Nanobody variants against a DUF370 domain-containing protein

The target is a DUF370 domain-containing protein from Bacillota; DUF marks a protein family first catalogued as a domain of unknown function. The sequence used here may be one domain of a longer protein.

Target sequence: MYIHLGHVTLTALKNIVGIFDMDTATVQKATRNFLRQGEINHEIINVSNELPKTFVVCERKGVKKTYISPVAVGTLEKRLNRKL

The site combines several kinds of surface. Helices supply Met22, Asp23, Thr26, Val27, Arg32, Leu35, Glu39 and Thr75; strands supply Ile44, Asn46, Lys53 and Ile68; loops supply Asn49, Glu50, Leu51, Pro52 and Ala72. Greasy patches therefore lie close to both acidic and basic groups.

The binder is a nanobody, a single antibody domain, numbered here sequentially along its chain rather than by an antibody scheme.

Starting nanobody: QVQLVESGGGLVQAGGSLRLSCTASGRTSDLSANAWFRQAPGKEREFLATVYYRSGFTYYMDSVKGRFTISRDKGKNTVYLQMDSLKPEDTAVYYCTADDKYLPDYDYWGQGTQVTVSS

Structure prediction before any mutation:
């Protein structure tokens, strides 16, 4: 089962580790460091050319991907609830 | 209601610099982010950079990382875009935007300011 992250990007629900609001989550230094390391390691995927509102952390078999999504966190949570 | 007014655009030689400003007025206490976009003739608008109100975190698209710097003066309700090492392909109308934390499906937009980079 998959969830739409904006534009044409889909990700499997089972691989989602967490969904985070860009503004509130990046208050934490650990979160900012996580995103910086993700950029260095080429793990960041920009979903579209729109204003980033959410990042979605995914992992499958030790491989990490973090999607930068223009979809608000509340909207993504509603989508998850409909899939679950 | 929030109004955004951009300034600082103009004509500049390749390799030059410009600083764009965007001043927000109205009910600005509910804003969660400021961002800059641009639109070149015949192209879609593209996101360039954002700064988040609560965290102060900045995020850049790869095309401008290292050349452009977004910053915010909270006391003046003003966001800036410092653009260095300008190239002719940076020629576009530049838009300031703002996201509202209570209206997350709506972004405020300025009228835009023209930046023209000549060779």
């Amino acid at each position: 089962m998959y969830i739409h992250l904006g534009h044409v990007t889909l990700t499997a629900l089972k691989n989602i580790v967490g969904i985070f609001d860009m503004d509130t989550a990046t208050v934490q230094k650990a979160t900012r460091n996580f995103l910086r390391q993700g950029e260095i390691n080429h793990e960041i995927i920009n979903v579209s050319n729109e204003l980033p509102k959410t990042f979605v952390v995914c992992e499958r078999k030790g491989v990490k991907k973090t999607y930068i999504s223009p979809v608000a966190v509340g909207t993504l949570e509603k989508r998850l609830n409909r899939k679950l | 209601q929030v109004q955004l007014v951009e300034s600082g655009g103009g004509l500049v030689q390749a390799g030059g610099s410009l600083r764009l400003s965007c001043t927000a007025s109205g009910r600005t206490s509910d804003l969660s982010a400021n961002a800059w976009f641009r639109q070149a003739p015949g192209k879609e608008r593209e996101f360039l950079a954002t700064v988040y109100y609560r965290s102060g975190f900045t995020y850049y698209m790869d095309s401008v990382k290292g050349r452009f710097t977004i910053s915010r003066d909270k006391g003046k309700n003003t966001v800036y875009l410092q653009m260095d090492s300008l190239k002719p392909e940076d020629t576009a109308v530049y838009y300031c935007t703002a996201d509202d934390k209570y209206l997350p499906d709506y972004d405020y937009w300025g009228q835009g300011t023209q930046v023209t980079v000549s060779s």

In the starting model, CDR2 lies along the target's helices, with Tyr52, Arg54, Ser55, Phe57 and Tyr59 all making contacts. CDR3 reaches Lys53 of the target through Asp99, Pro104 and Asp107. Framework residues Phe37 and Phe47 cover the loop from Asn49 to Pro52, and Lys65 forms a salt bridge with Glu39. Structures and outcomes alike are computed, not measured: each effect comes from comparing how a structure prediction model scores the interface with and without the change.

1. The first variant is Y52D, in CDR2. Tyr52 of the nanobody lies against Met22 and Asp23 of the target, and its side chain hydrogen-bonds to the backbone of the target's Pro52. Predicted binding is greatly reduced, and the starting design remains the running best. The model no longer settles on a dependable placement for the nanobody, so no new contacts can be read. A likely reason is that the substitution swaps a large aromatic ring for a negative charge close to the target's own Asp23.

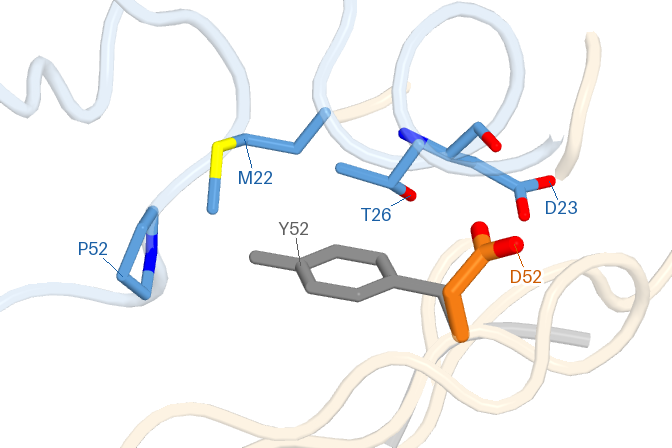
Close-up of Y52D laid onto the earlier design's pose, with the old side chain in gray, the new one in orange, and the target's Met22, Asp23, Thr26 and Pro52 in blue. Here and below, any dashes link polar atoms that lie close in one sampled model; the text counts only contacts that most of the models share.

2. Next comes F57P, also in CDR2. Phe57 sits among the target's Met22, Thr26, Arg32 and Leu35, where its ring covers both greasy and polar side chains. The modelled interface deteriorates severely, and the running best is unchanged. Here too the predicted complex loses any reliable arrangement. Proline is smaller, has no aromatic ring and stiffens the chain, so it probably cannot fill the space that phenylalanine occupied.

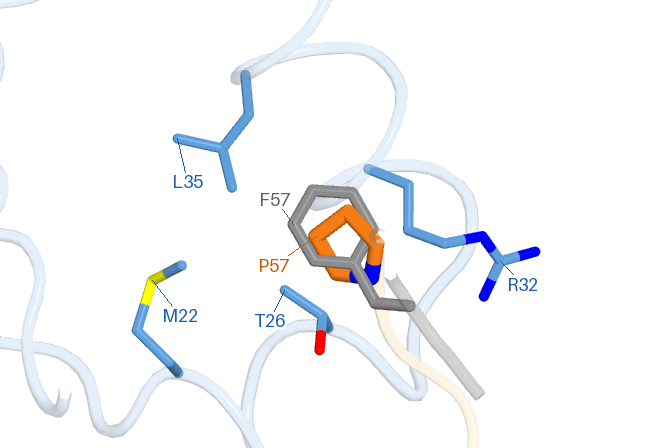
Close-up of F57P laid onto the earlier design's pose, with the target's Met22, Thr26, Arg32 and Leu35.

3. S55H changes a small CDR2 residue. Ser55 hydrogen-bonds to Asp23 through its backbone and to Thr26, and it also touches Val27. Predicted binding is improved, and S55H is carried forward in the new running best. His55 lies against Val27 and Arg32 and hydrogen-bonds to Arg32, while the contacts of Ser55 with Asp23 and Thr26 are gone. Neighbouring Tyr53 now makes a backbone hydrogen bond to Asp23, and Arg54 closes on the same residue; the contact of the nanobody's Glu46 with Asn49 is lost. The larger aromatic side chain plausibly helps by reaching Arg32, which serine did not.

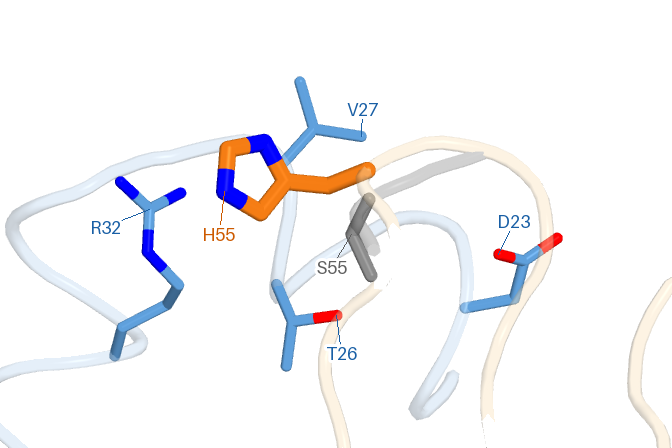
Close-up of S55H, with the target's Asp23, Thr26, Val27 and Arg32.

4. With His55 in place, F57L replaces the CDR2 phenylalanine by another greasy residue. In the running best, Phe57 contacts Thr26, Arg32 and Leu35 of the target. Computed binding goes down by a large margin, so Phe57 stays. The model offers no trustworthy position for the altered nanobody. Leucine keeps the greasy character but not the flat ring, which suggests that greasiness alone is not enough at this position.

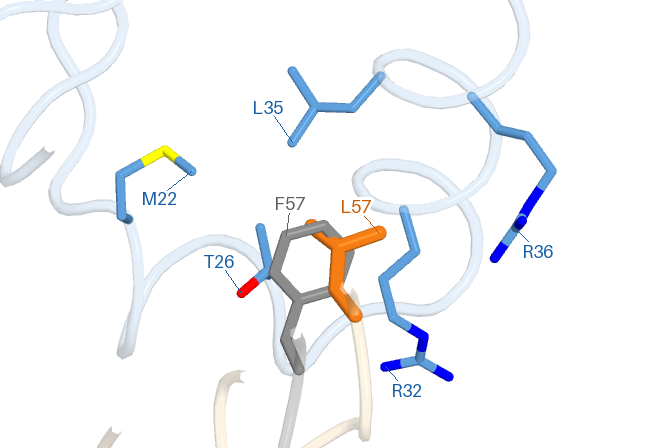
Close-up of F57L, with the target's Met22, Thr26, Arg32, Leu35 and Arg36.

5. T50R lies at the start of CDR2, where Thr50 comes only marginally close to the target's Leu51 and Pro52. Predicted binding is much reduced, and the running best keeps its threonine. With arginine there, the predicted binding arrangement is no longer well defined. Arginine is far larger than threonine and brings a positive charge toward two nonpolar residues, so crowding, an unfavourable setting for the charge, or both may be to blame.

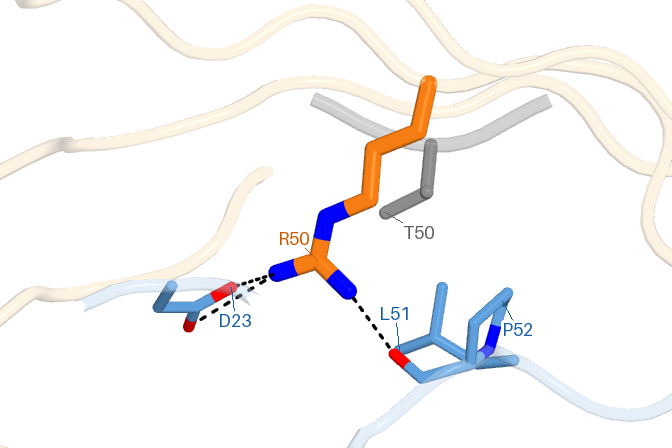
Close-up of T50R, with the target's Asp23, Leu51 and Pro52.

6. A35F enlarges a small CDR1 residue. Ala35 rests against Leu51 of the target. The modelled interface deteriorates sharply, and the running best carries on with alanine. No well-supported pose emerges for the variant. Phenylalanine would normally suit a greasy neighbour such as leucine, so the likelier problem is size: there may simply be no room for a ring.

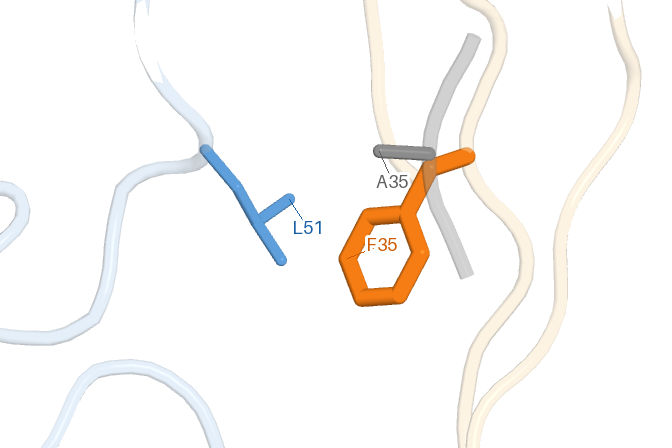
Close-up of A35F, with the target's Leu51.

7. R54S shortens a charged CDR2 side chain. Arg54 makes a backbone hydrogen bond and a salt bridge to Asp23, and also touches Thr24 and Val27 of the target. Computed binding goes up, and the running best now carries S55H and R54S. Ser54 keeps the backbone hydrogen bond to Asp23 and adds another hydrogen bond to that residue, while Tyr59 of the nanobody gains contact with Met22. The contacts do not fully explain a gain that comes with the loss of a salt bridge; perhaps a compact polar residue simply fits better beside Asp23.

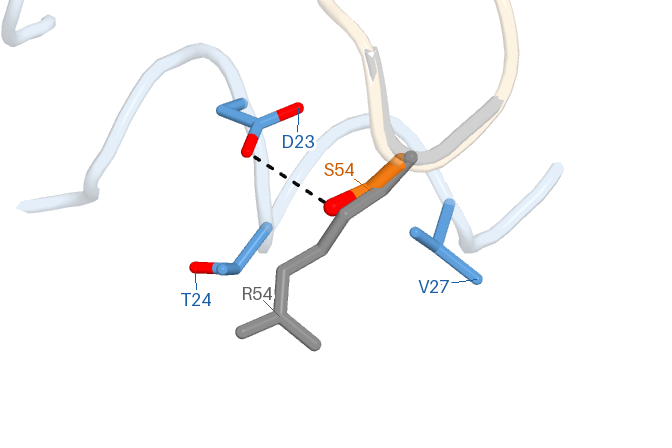
Close-up of R54S, with the target's Asp23, Thr24 and Val27.

8. Y52F returns to the CDR2 tyrosine and removes only its hydroxyl group. Tyr52 still touches Met22 and Asp23 and hydrogen-bonds through its side chain to the backbone of the target's Pro52. Predicted binding is again greatly reduced, and the running best stands. The model does not commit to a pose. Phenylalanine keeps the ring but cannot make that hydrogen bond, which points to the hydroxyl as an important part of what tyrosine offers.

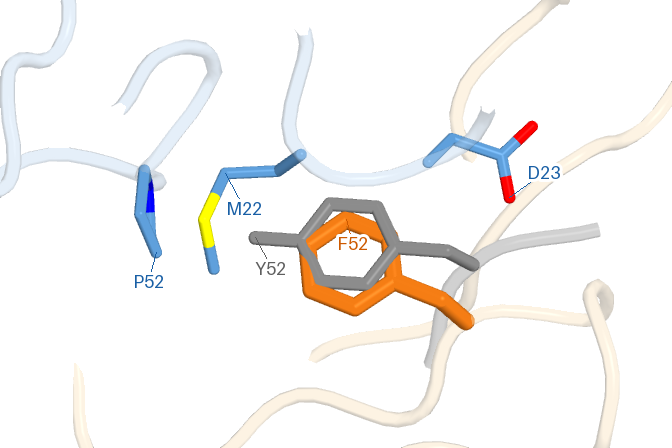
Close-up of Y52F, with the target's Met22, Asp23 and Pro52.

9. S32K places a positive charge in CDR1. Ser32 makes only slight contact with Asp23 of the target. The modelled interface deteriorates by a wide margin, and Ser32 is retained. Lys32 does lie against Asp23, as opposite charges might suggest, but other contacts disappear: Ala35 with Leu51, the Tyr53 backbone hydrogen bond to Asp23, and the packing of Ser54 on Asp23. The longer side chain probably displaces neighbours that were already serving this spot.

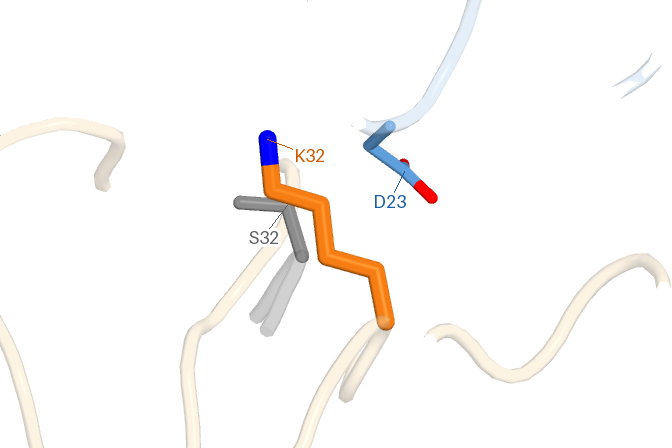
Close-up of S32K, with the target's Asp23.

10. F57V tries a smaller, branched greasy residue at the CDR2 position where Phe57 meets Thr26, Arg32 and Leu35. Predicted binding drops heavily, and the running best is unaltered. The nanobody has no clearly resolved placement in the model. Valine is both shorter than phenylalanine and without a ring, so it most likely leaves part of this surface uncovered.

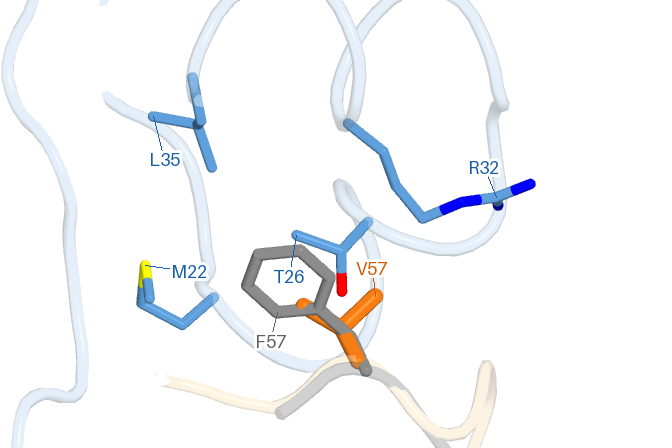
Close-up of F57V laid onto the earlier design's pose, with the target's Met22, Thr26, Arg32 and Leu35.

11. A33L is another CDR1 substitution, at a residue with no steady contact to the target. Predicted binding is reduced, plainly though not drastically, and the running best keeps Ala33. Leu33 gains a contact with Leu51. In exchange, the nanobody's Phe37 loses Glu50, Phe47 loses Asn49, and the salt bridge between Asp107 and Lys53 is absent. The added bulk seems to win one greasy contact while disturbing several others.

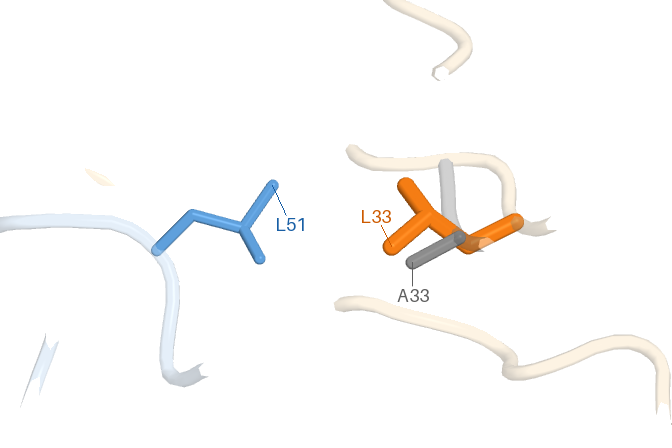
Close-up of A33L, with the target's Leu51.

12. Y59Q swaps an aromatic residue in CDR2 for a polar one. Tyr59 spans the target's Met22, Pro52 and Ile68 and hydrogen-bonds to Asn46. The computed interface becomes far weaker, and Tyr59 remains in the running best. No settled binding pose is predicted. Glutamine can still form hydrogen bonds, but it has no ring to lay across three nonpolar residues, and that is the probable cost.

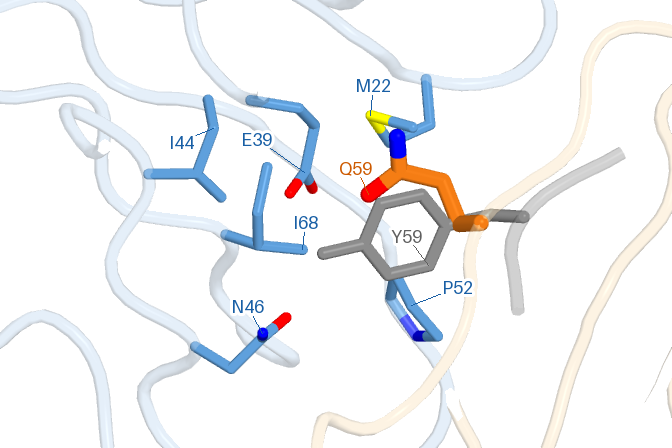
Close-up of Y59Q, with the target's Met22, Glu39, Ile44, Asn46, Pro52 and Ile68.

13. Y52S reduces the CDR2 tyrosine to a small side chain that still has a hydroxyl. The residue being replaced touches Met22 and Asp23 and holds the backbone of the target's Pro52 by a hydrogen bond. Predicted binding falls steeply, leaving the running best as it was. The model cannot place the variant with any assurance. Serine lacks the ring and is much shorter, so its hydroxyl probably cannot stand in for that of tyrosine.

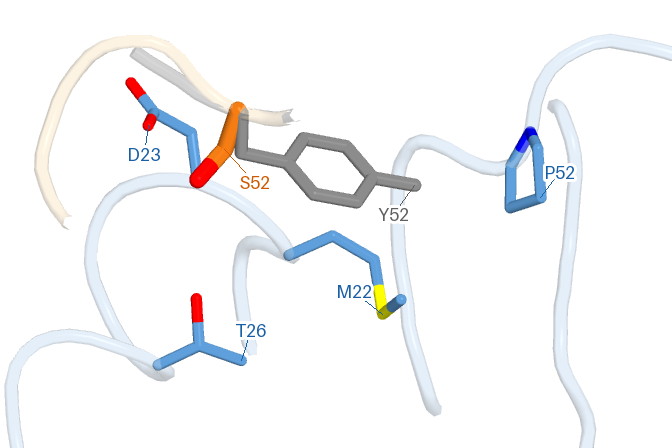
Close-up of Y52S laid onto the earlier design's pose, with the target's Met22, Asp23, Thr26 and Pro52.

14. F57L is repeated, now with Ser54 as well as His55 in the background. Phe57 again contacts Thr26, Arg32 and Leu35. Computed binding is much lower once more, and the phenylalanine stays. This time the contacts can be read: Leu57 touches Thr26 but no longer Arg32 or Leu35, and Tyr59 loses Met22. The smaller, ringless side chain appears to cover too little of the helical surface.

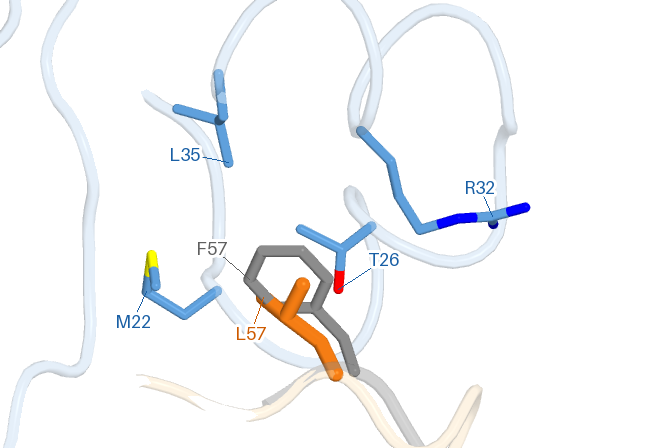
Close-up of F57L, with the target's Met22, Thr26, Arg32 and Leu35.

15. Y52H tests a smaller aromatic ring in place of Tyr52, which contacts Met22 and Asp23 and hydrogen-bonds to the backbone of the target's Pro52. The modelled interface is badly weakened, and the running best does not change. The predicted position of the nanobody is too uncertain to interpret. Histidine is aromatic and polar, but it is shorter than tyrosine and may not reach as far.

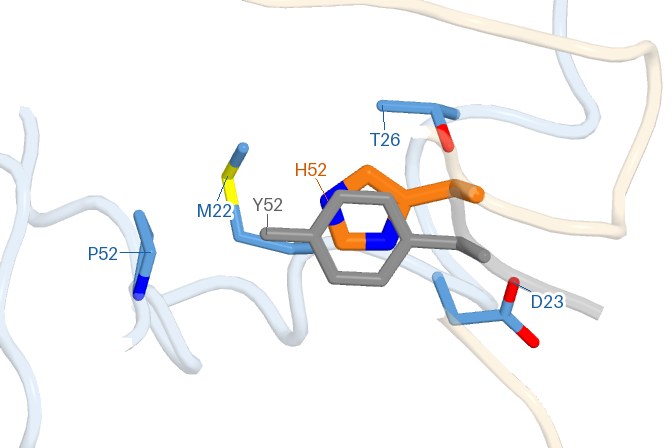
Close-up of Y52H, with the target's Met22, Asp23, Thr26 and Pro52.

16. D99Y moves to CDR3, where Asp99 forms a salt bridge with Lys53 of the target. Predicted binding is improved, and the running best now carries S55H, R54S and D99Y. Tyr99 lies against Lys53 instead of pairing with its charge, and the backbone hydrogen bond between Phe47 of the nanobody and Asn49 is lost. Since Asp107 also pairs with Lys53, one acid may be enough, with the aromatic ring covering the greasy part of the lysine side chain.

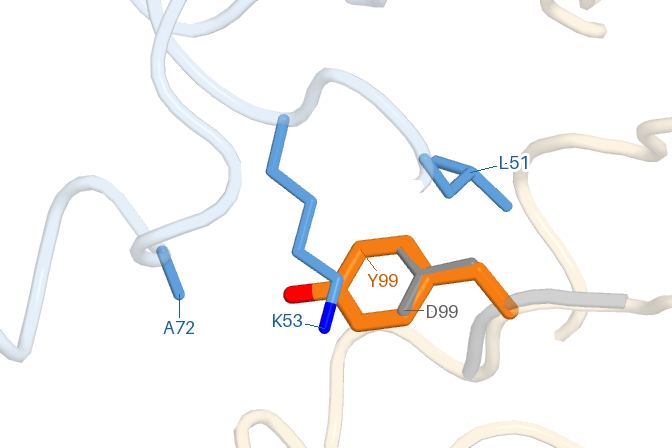
Close-up of D99Y, with the target's Leu51, Lys53 and Ala72.

17. Y52H is tried again, now alongside Tyr99. Tyr52 has kept its contacts with Met22 and Asp23 and its hydrogen bond to the backbone of the target's Pro52. Predicted binding is far poorer, and the running best retains Tyr52. His52 still touches Met22 and Asp23 and hydrogen-bonds to Asp23, but the link to Pro52 is missing. Around it, Ser32 gains a hydrogen bond to Asp23, Glu46 regains Asn49, and Phe47 exchanges side-chain packing on Asn49 for a backbone hydrogen bond; Ala35 loses Leu51, and Tyr53 loses its backbone bond to Asp23. The new polar contacts evidently do not make up for the lost ones in the model.

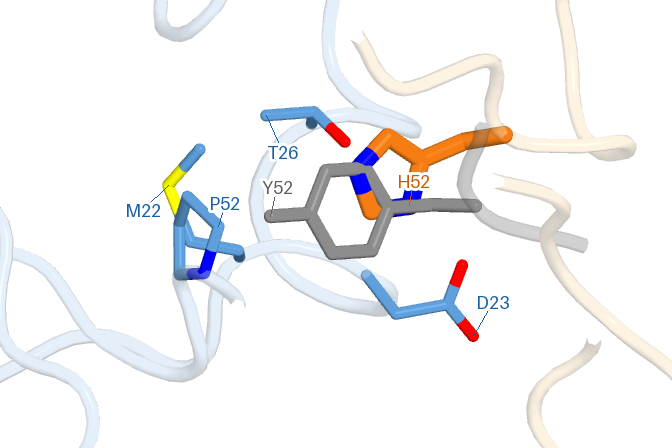
Close-up of Y52H, with the target's Met22, Asp23, Thr26 and Pro52.

18. H55Y revisits the histidine introduced earlier in CDR2, which lies against Val27 and Arg32 and hydrogen-bonds to Arg32. Predicted binding is essentially unchanged, so His55 is kept. Tyr55 makes the same contacts, including the hydrogen bond. Both side chains are aromatic and polar, which probably explains why they are interchangeable here.

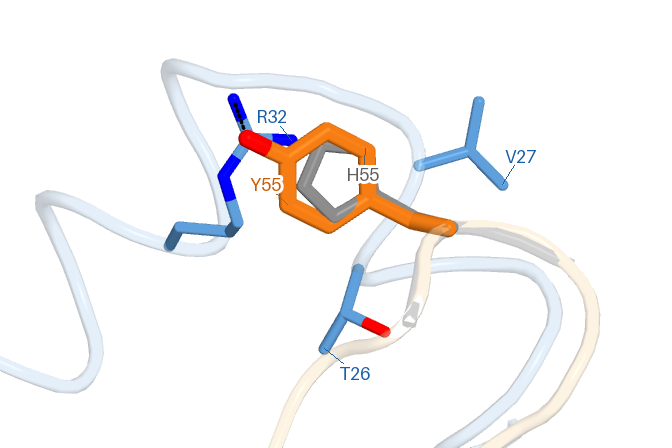
Close-up of H55Y, with the target's Thr26, Val27 and Arg32.

19. D107Y replaces the CDR3 acid that forms a salt bridge with Lys53. Computed binding stays about level, and the running best keeps Asp107. Tyr107 lies against Leu51 and Lys53, and the backbone hydrogen bond between Phe47 and Asn49 returns. The new packing seems roughly to offset the lost charge pairing.

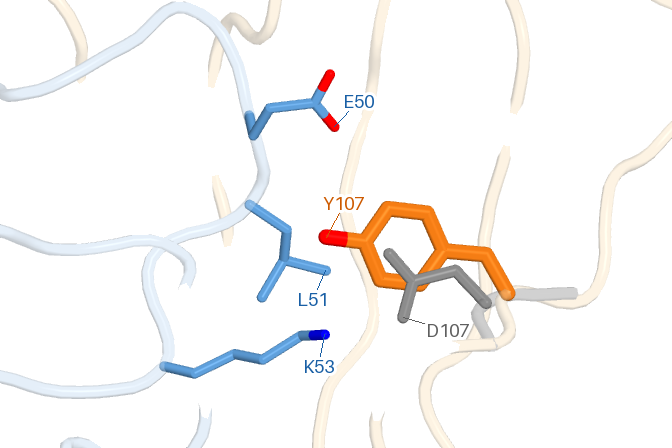
Close-up of D107Y, with the target's Glu50, Leu51 and Lys53.

The overall best design therefore carries S55H, R54S and D99Y, and its predicted binding is far better than that of the starting nanobody.

Final nanobody: QVQLVESGGGLVQAGGSLRLSCTASGRTSDLSANAWFRQAPGKEREFLATVYYSHGFTYYMDSVKGRFTISRDKGKNTVYLQMDSLKPEDTAVYYCTAYDKYLPDYDYWGQGTQVTVSS

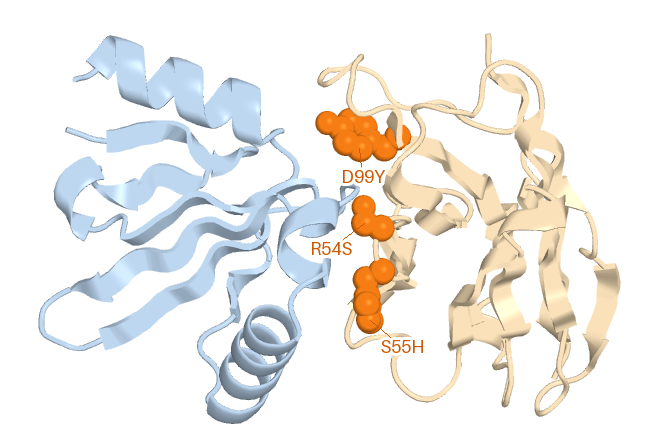
The whole final complex, with the target in pale blue, the binder in pale orange, and the side chains that differ from the start as orange spheres.

What this target wants from a binder, as far as the predictions show, is a CDR2 rich in aromatic residues. They favor tyrosine at position 52, where the ring and the hydroxyl both seem to matter: phenylalanine, histidine, serine and aspartate all fare far worse. Position 57 favors phenylalanine over leucine, valine or proline, to cover Thr26, Arg32 and Leu35. Position 59 favors tyrosine over glutamine, the only alternative tried, beside Met22, Asn46, Pro52 and Ile68.

Next to these anchors, a polar aromatic residue at 55 suits Val27 and Arg32, with histidine and tyrosine about equal. Serine at 54 is favored over arginine near Asp23, though the contacts leave the reason uncertain. In CDR3, tyrosine at 99 is preferred to aspartate against Lys53, while position 107 accepts either aspartate or tyrosine once Tyr99 is present.

The predictions also advise against bulk where the nanobody sits close to the target. Alanine is favored at 33 and 35 near Leu51, threonine over arginine at 50, and serine over lysine at 32, even though Asp23 might seem to invite a positive charge. Phe37, Phe47, Lys65 and Pro104 also make contacts in the final model, but none of them was varied, so their importance remains untested even by computation.